The target is a helix-turn-helix transcriptional regulator from Vibrio.

Target sequence: MSISAKRIKEARMRLGLTQSALGKLLGLNESAASSRINHYEKARHCPPFEFMEKLSRESNTPISCFYESDDTLVEIIQIVHNLPHSKKELILSVLLELNEREKEQKNSNEI

Starting binder sequence: SKELVKEVKEAVEEARKLVEKDPSAKPLQEPRGNLYDAVDNLEKHGELDKEDLEDAIKQLKEIIKDKKLSEEVRNAARQLLELAEKLRKESQ

Backbone model:
Amino acid sequence: MSISAKRIKEARMRLGLTQSALGKLLGLNESAASSRINHYEKARHCPPFEFMEKLSRESNTPISCFYESDDTLVEIIQIVHNLPHSKKELILSVLLELNEREKEQKNSNEI
Amino acid sequence: SKELVKEVKEAVEEARKLVEKDPSAKPLQEPRGNLYDAVDNLEKHGELDKEDLEDAIKQLKEIIKDKKLSEEVRNAARQLLELAEKLRKESQ
């Protein structure tokens, strides 16, 4: 299964929309909306980047998440995305500290 | 059966309404959507979407086990699960 197909369906579910309703929200022709969304979610067609940009905006989901296979990383990105810049900087500082601790542990085992 | 499909769609609609009025019911959003999609595929193409159905069943079982969720939410999940399992059995 294509990772973007999985992520598109997950975003639709978060929005609480049918395939038809999602297609209409994203500006697809009403007569084809349901079938085009279904084909994207079943990985039968590759969605154009413009579609992914609109979906990213409408679902408040960073576009990179649609192409990320690591479910945990997607969840982290989605949570951080909604935080103010000051909180993002705090999180980065914590991550940098954790990374330094990991390097120190590996170095102490080498001697 | 067509009668079971109607029951499923009614239960899915009730779950949708619950999620609309109660944010704590949001965990029902994905499994009810998966159950809707499974039945919608049956109506449009004559085949129950087994992947969507199994995803719904798994998610509903997780909701029922989650003691942090209200009894109302867990009861809605039990209703949806019962119908989803009947659909699975009929499709075999």

Nothing here is measured: every structure and outcome is a computational prediction.

The first candidate has glutamine in place of Asn34, in the binder's second helix, and ranks far worse than the starting design. Asn34 hydrogen-bonds to the target's Lys9, whereas the variant has no reliable placement on the target. Glutamine keeps the amide but lengthens the side chain, so reach may matter here.

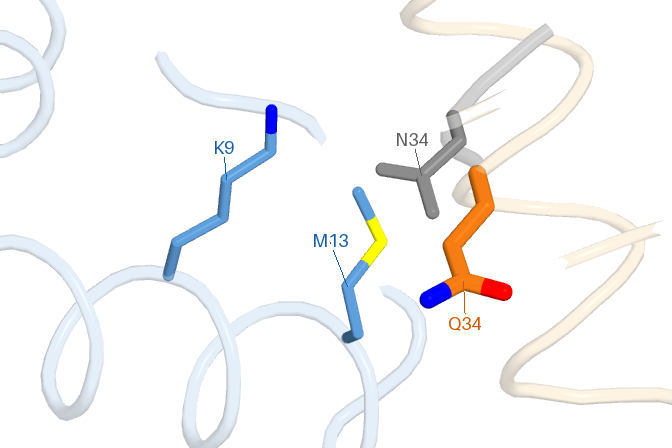
Glutamine (orange) in place of binder Asn34 (gray), with the target's Lys9 and Met13 (blue). Dashes in these pictures mark polar contacts in a single prediction; the text counts only contacts that most of the models share.

Valine in place of the same Asn34 also ranks far worse. Its side chain cannot hydrogen-bond to the target's Lys9, which may be why no convincing complex emerges.

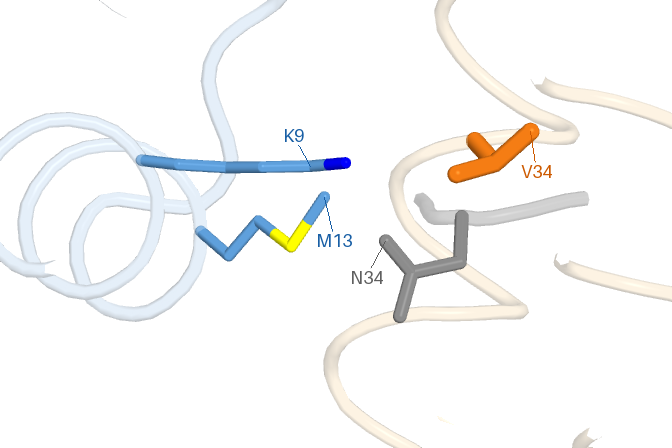
Valine in place of Asn34, beside the target's Lys9 and Met13.

With proline in place of Gln29 in helix 2, threonine in place of loop residue Asp49 and glutamate in place of Asp52 in helix 3, the binder ranks far worse. Originally Gln29 rests against the target's Gly16 and both aspartates pair with its Lys42. The variant's position is uncertain; helix distortion or disturbed salt bridges could be responsible.

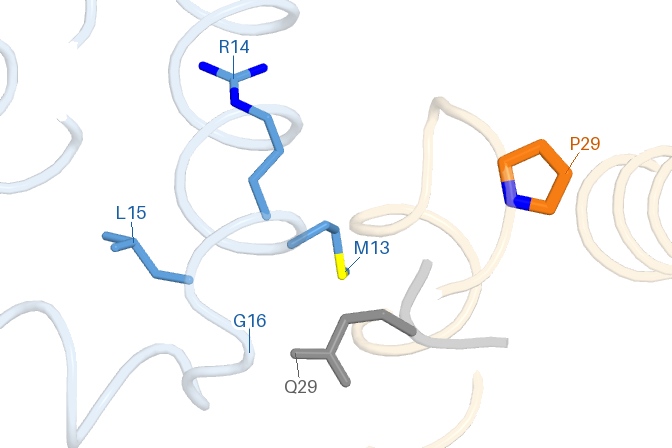
Proline in place of Gln29, overlaid on the earlier pose, with target residues Met13 to Gly16.

Asparagine in place of Asp49, alone, ranks far worse. The aspartate forms a salt bridge with the target's Lys42, and its neutral counterpart yields no dependable pose. Their similar shapes suggest that the charge is what counts.

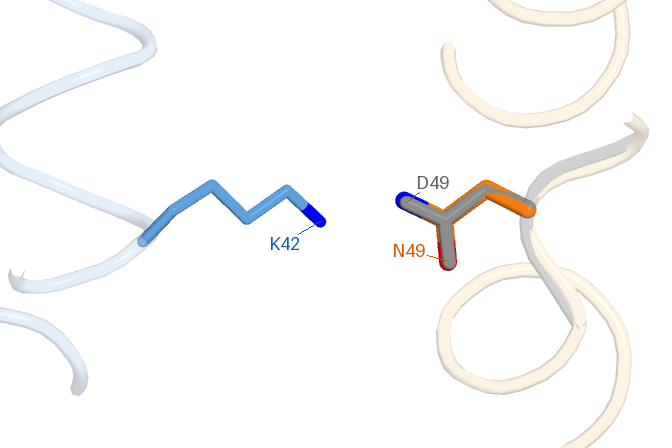
Asparagine in place of Asp49, overlaid on the earlier pose, with the target's Lys42.

A candidate combining leucine in place of Tyr36, valine in place of Glu51 and tryptophan in place of Asp52 ranks far worse. Tyr36 lies against the target's Thr18, Glu51 grazes its Met1, and Asp52 bridges its Lys9 and Lys42. The new contacts are unresolved, and no single replacement can be blamed.

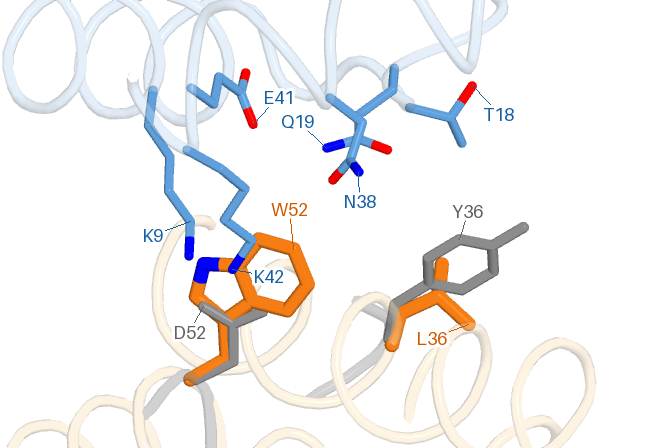
Tryptophan in place of Asp52 and leucine in place of Tyr36, overlaid on the earlier pose near target Lys9, Thr18 and Lys42.

Tryptophan in place of Gln29 ranks far worse. The large ring may fit poorly where glutamine meets the target's loop at Gly16, though the complex is too uncertain to confirm this.

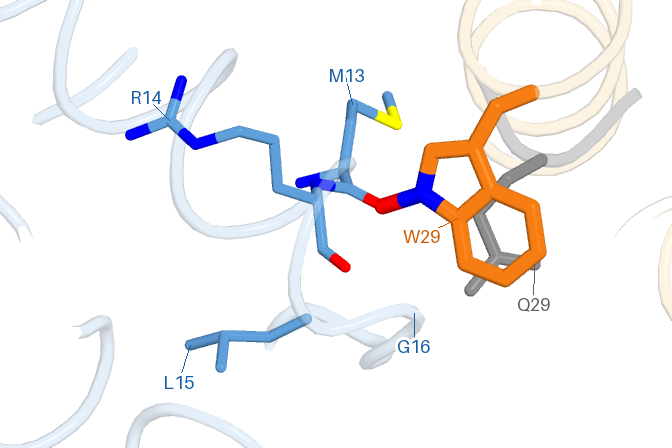
Tryptophan in place of Gln29, with target residues Met13 to Gly16.

Aspartate in place of Glu30, aspartate in place of Asn34 and tyrosine in place of Glu51 together rank far worse. The original residues respectively touch the target's Met13, hydrogen-bond to its Lys9 and skim its Met1. Without a trustworthy pose, the contacts cannot explain the decline.

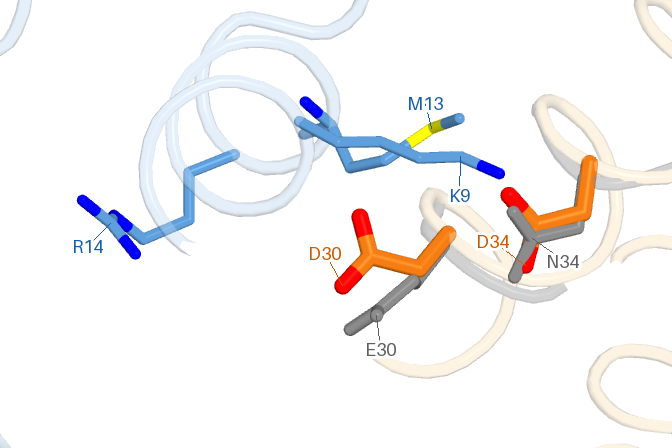
Aspartates in place of Glu30 and Asn34, overlaid on the earlier pose near target Lys9, Met13 and Arg14.

With glutamate in place of Tyr36, in helix 2, the design ranks worse. The tyrosine offers the target's Thr18 a broad surface that a flexible, charged side chain probably cannot supply, and the variant finds no clear placement.

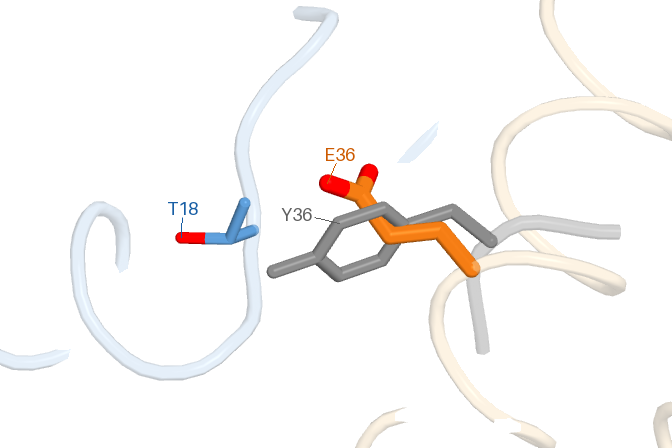
Glutamate in place of Tyr36, beside the target's Thr18.

The next candidate carries lysine in place of Arg32, glutamate in place of Asp37 and phenylalanine in place of Asp52. It ranks far worse, leaving the starting design as the running best. Arg32 only brushes the target's Gly16, but Asp37 pairs with its Arg12, and Asp52 with its Lys9 and Lys42. Disturbing those salt bridges may explain the ill-defined complex.

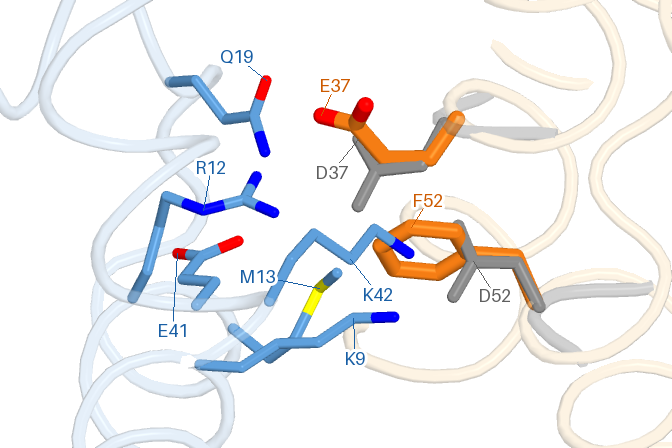
Phenylalanine in place of Asp52 and glutamate in place of Asp37, overlaid on the earlier pose near target Lys9, Arg12 and Lys42.

Isoleucine in place of Gly33, in helix 2, ranks far better and becomes the running best. Glycine scarcely reaches the target's Met13, whereas isoleucine nestles against its Met13, Gly16 and Leu17, plausibly filling a gap with nonpolar surface. The binder also shifts, and its Gln29 leaves the target's Gly16. Binder Asp37 now meets the target's Thr18 and Gln19, hydrogen-bonds to the backbone of the latter, and no longer sits near the like charge of target Glu41. One side chain can thus reorganize contacts beyond its own.

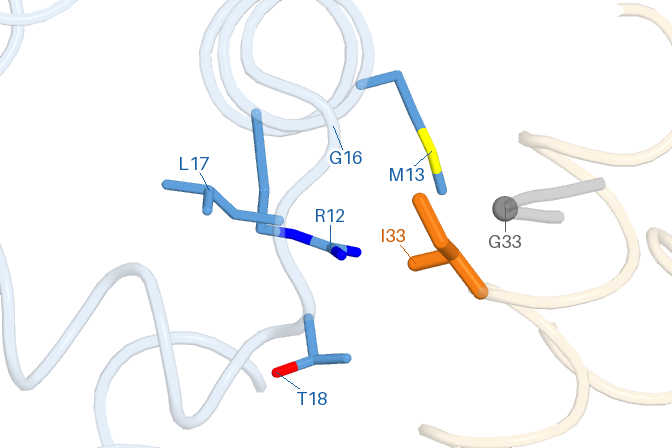
Isoleucine in place of Gly33, with the target's Met13, Gly16 and Leu17.

On this background, tryptophan in place of Asp37 ranks far worse. It removes the carboxylate from a helix 2 position that engages the target's Arg12 and Gln19 backbone. Lost charge and added bulk could both account for the absence of a credible pose.

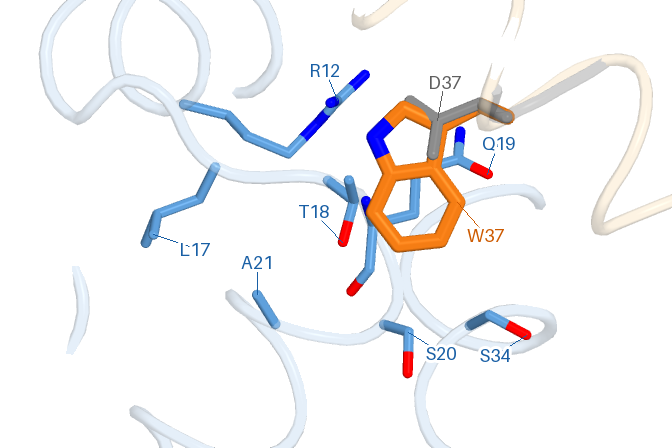
Tryptophan in place of Asp37, overlaid on the earlier pose near target Arg12, Thr18 and Gln19.

Putting asparagine in place of Ile33 makes the binder rank far worse. Its placement becomes unreliable, suggesting that the target's Met13, Gly16 and Leu17 favor a nonpolar partner, and that simply having a side chain here is not enough.

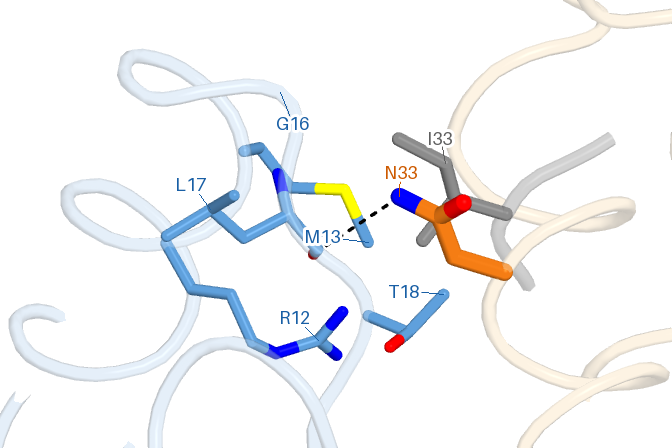
Asparagine in place of Ile33, with the target's Met13, Gly16 and Leu17.

Tryptophan in place of Glu51, in helix 3, ranks worse. In the running best, Glu51 forms a salt bridge with the target's Lys42. Tryptophan leans on that lysine instead, and binder Ile33 gains contact with target Thr18, but this packing apparently does not repay the lost charge pair.

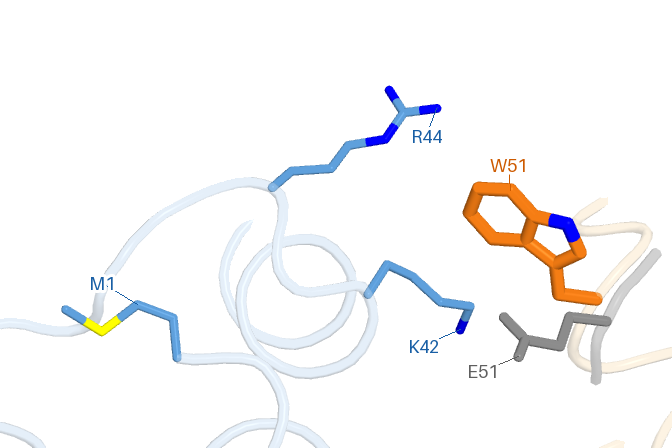
Tryptophan in place of Glu51, with the target's Met1, Lys42 and Arg44.

Threonine in place of Asp37, tyrosine in place of Asn41 and asparagine in place of Asp52 give a candidate that ranks worse. Thr37 hydrogen-bonds to the target's Arg12 and Asn52 to its Lys9, while Tyr41 adds contact with its Asn38. Binder Asp40 and His45 gain hydrogen bonds to target Ser20 and Ser34. However, binder positions 37, 51 and 52 lose their salt bridges, which may outweigh these gains.

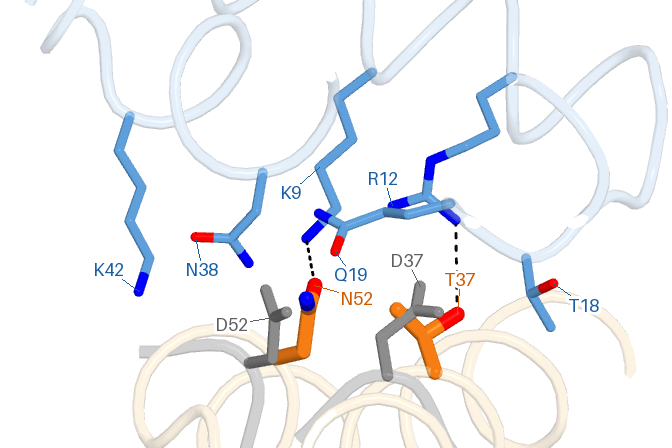
Threonine in place of Asp37 and asparagine in place of Asp52, with target Lys9, Arg12, Gln19 and Lys42.

With tyrosine in place of Asp52, the design ranks better, and the replacement is carried forward. The salt bridges to the target's Lys9 and Lys42 give way to packing against both, plus a hydrogen bond to its Glu41. Lysine has a long hydrocarbon stem, so a ring with a polar tip plausibly suits this site.

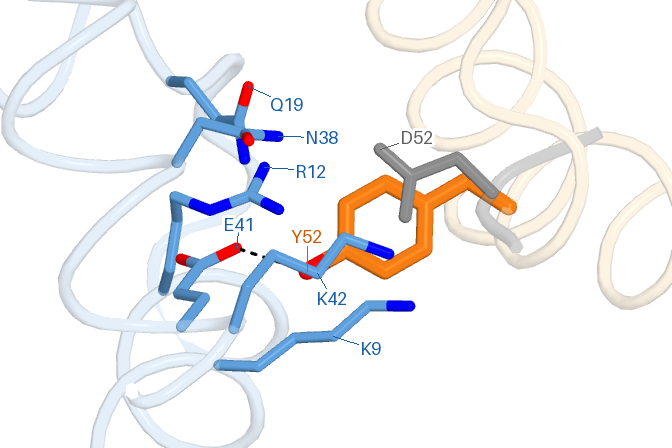
Tyrosine in place of Asp52, with the target's Lys9, Glu41 and Lys42.

Glutamate in place of Asp40, in helix 2, ranks about the same and is not retained. Aspartate hardly meets the target's Ser34, while the longer glutamate hydrogen-bonds to its Ser20. Such a bond may gain little over bonding to water.

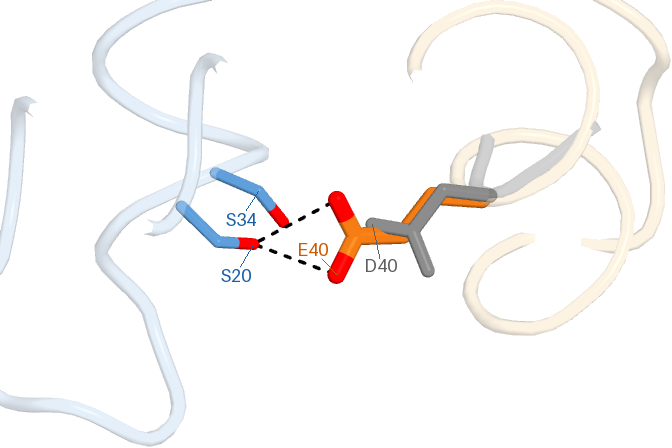
Glutamate in place of Asp40, with the target's Ser20 and Ser34.

A candidate with glutamine in place of Tyr52 ranks worse. Glutamine makes only glancing contact with the target's Lys9, Arg12, Gln19 and Asn38. The likely cost is the loss of tyrosine's lysine packing and its bond to target Glu41.

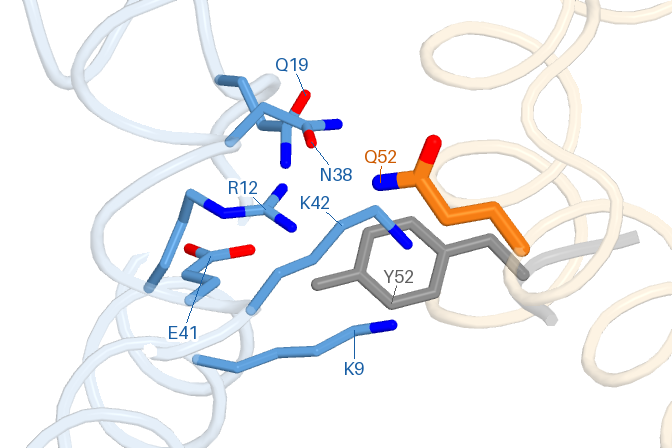
Glutamine in place of Tyr52, with the target's Lys9, Glu41 and Lys42.

Serine in place of Lys2, glutamate in place of Asp40 and methionine in place of Asn41 jointly rank better, and all enter the running best. Position 2, in helix 1, has no steady target contact either way, and Glu40 again bonds to the target's Ser20. In helix 2, Met41 lies against the target's Ser35 and Asn38, where asparagine only grazed the latter. Since Glu40 alone changes little, methionine is a plausible contributor, but no candidate isolates it.

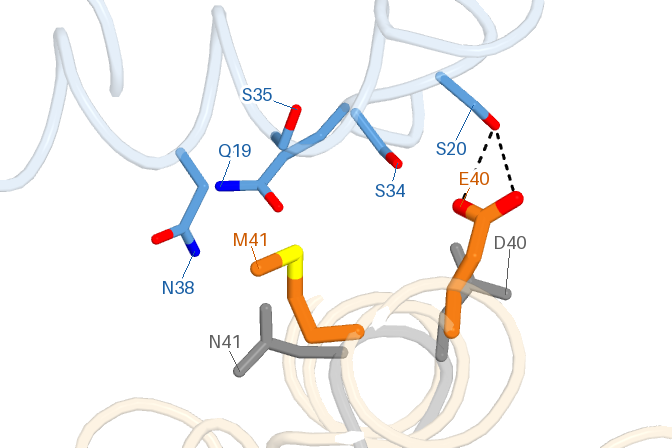
Methionine in place of Asn41 and glutamate in place of Asp40, with target Ser20, Ser35 and Asn38.

Histidine in place of Asp37 ranks far worse and is set aside. No well-defined complex results. Like tryptophan, histidine brings a ring without negative charge, probably a poor match for the target's Arg12 and Gln19 backbone.

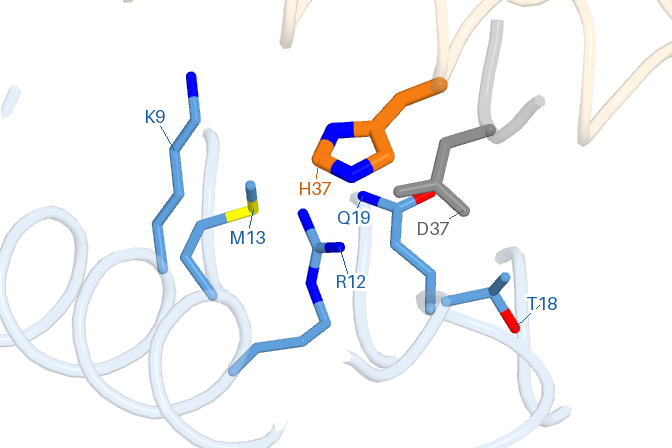
Histidine in place of Asp37, with the target's Arg12, Thr18 and Gln19.

The best design overall carries Ser2, Ile33, Glu40, Met41 and Tyr52. It ranks far better than the start, and its interface is predicted with confidence.

Final binder sequence: SSELVKEVKEAVEEARKLVEKDPSAKPLQEPRINLYDAVEMLEKHGELDKEYLEDAIKQLKEIIKDKKLSEEVRNAARQLLELAEKLRKESQ

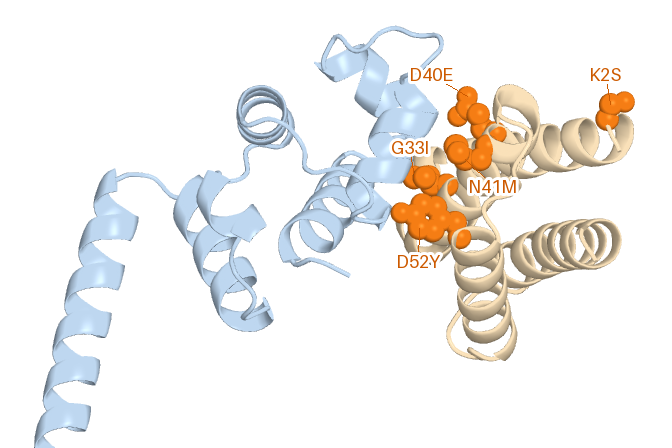
The final complex, with the target pale blue, the binder pale orange and the replaced side chains as orange spheres.

Against this target, the predictions favor a second helix with nonpolar isoleucine at position 33, facing the target's Met13, Gly16 and Leu17, and a compact, negative aspartate at 37, facing its Arg12 and Gln19. They also favor keeping Asn34 for the target's Lys9 and Tyr36 for its Thr18. Binder Glu30, Glu40, Met41 and His45 extend this face, with no individual benefit established.

Around the target's Lys9 and Lys42, the preferred arrangement is tyrosine at binder position 52 among acidic neighbors: Asp49 and Glu51 pair with Lys42, and the untested Asp55 with Lys9. On the binder, the predictions argue against glycine or asparagine at 33, rings at 37, tryptophan at 29, glutamine or valine at 34, glutamate at 36, glutamine at 52, and removing the charge at 49 or 51.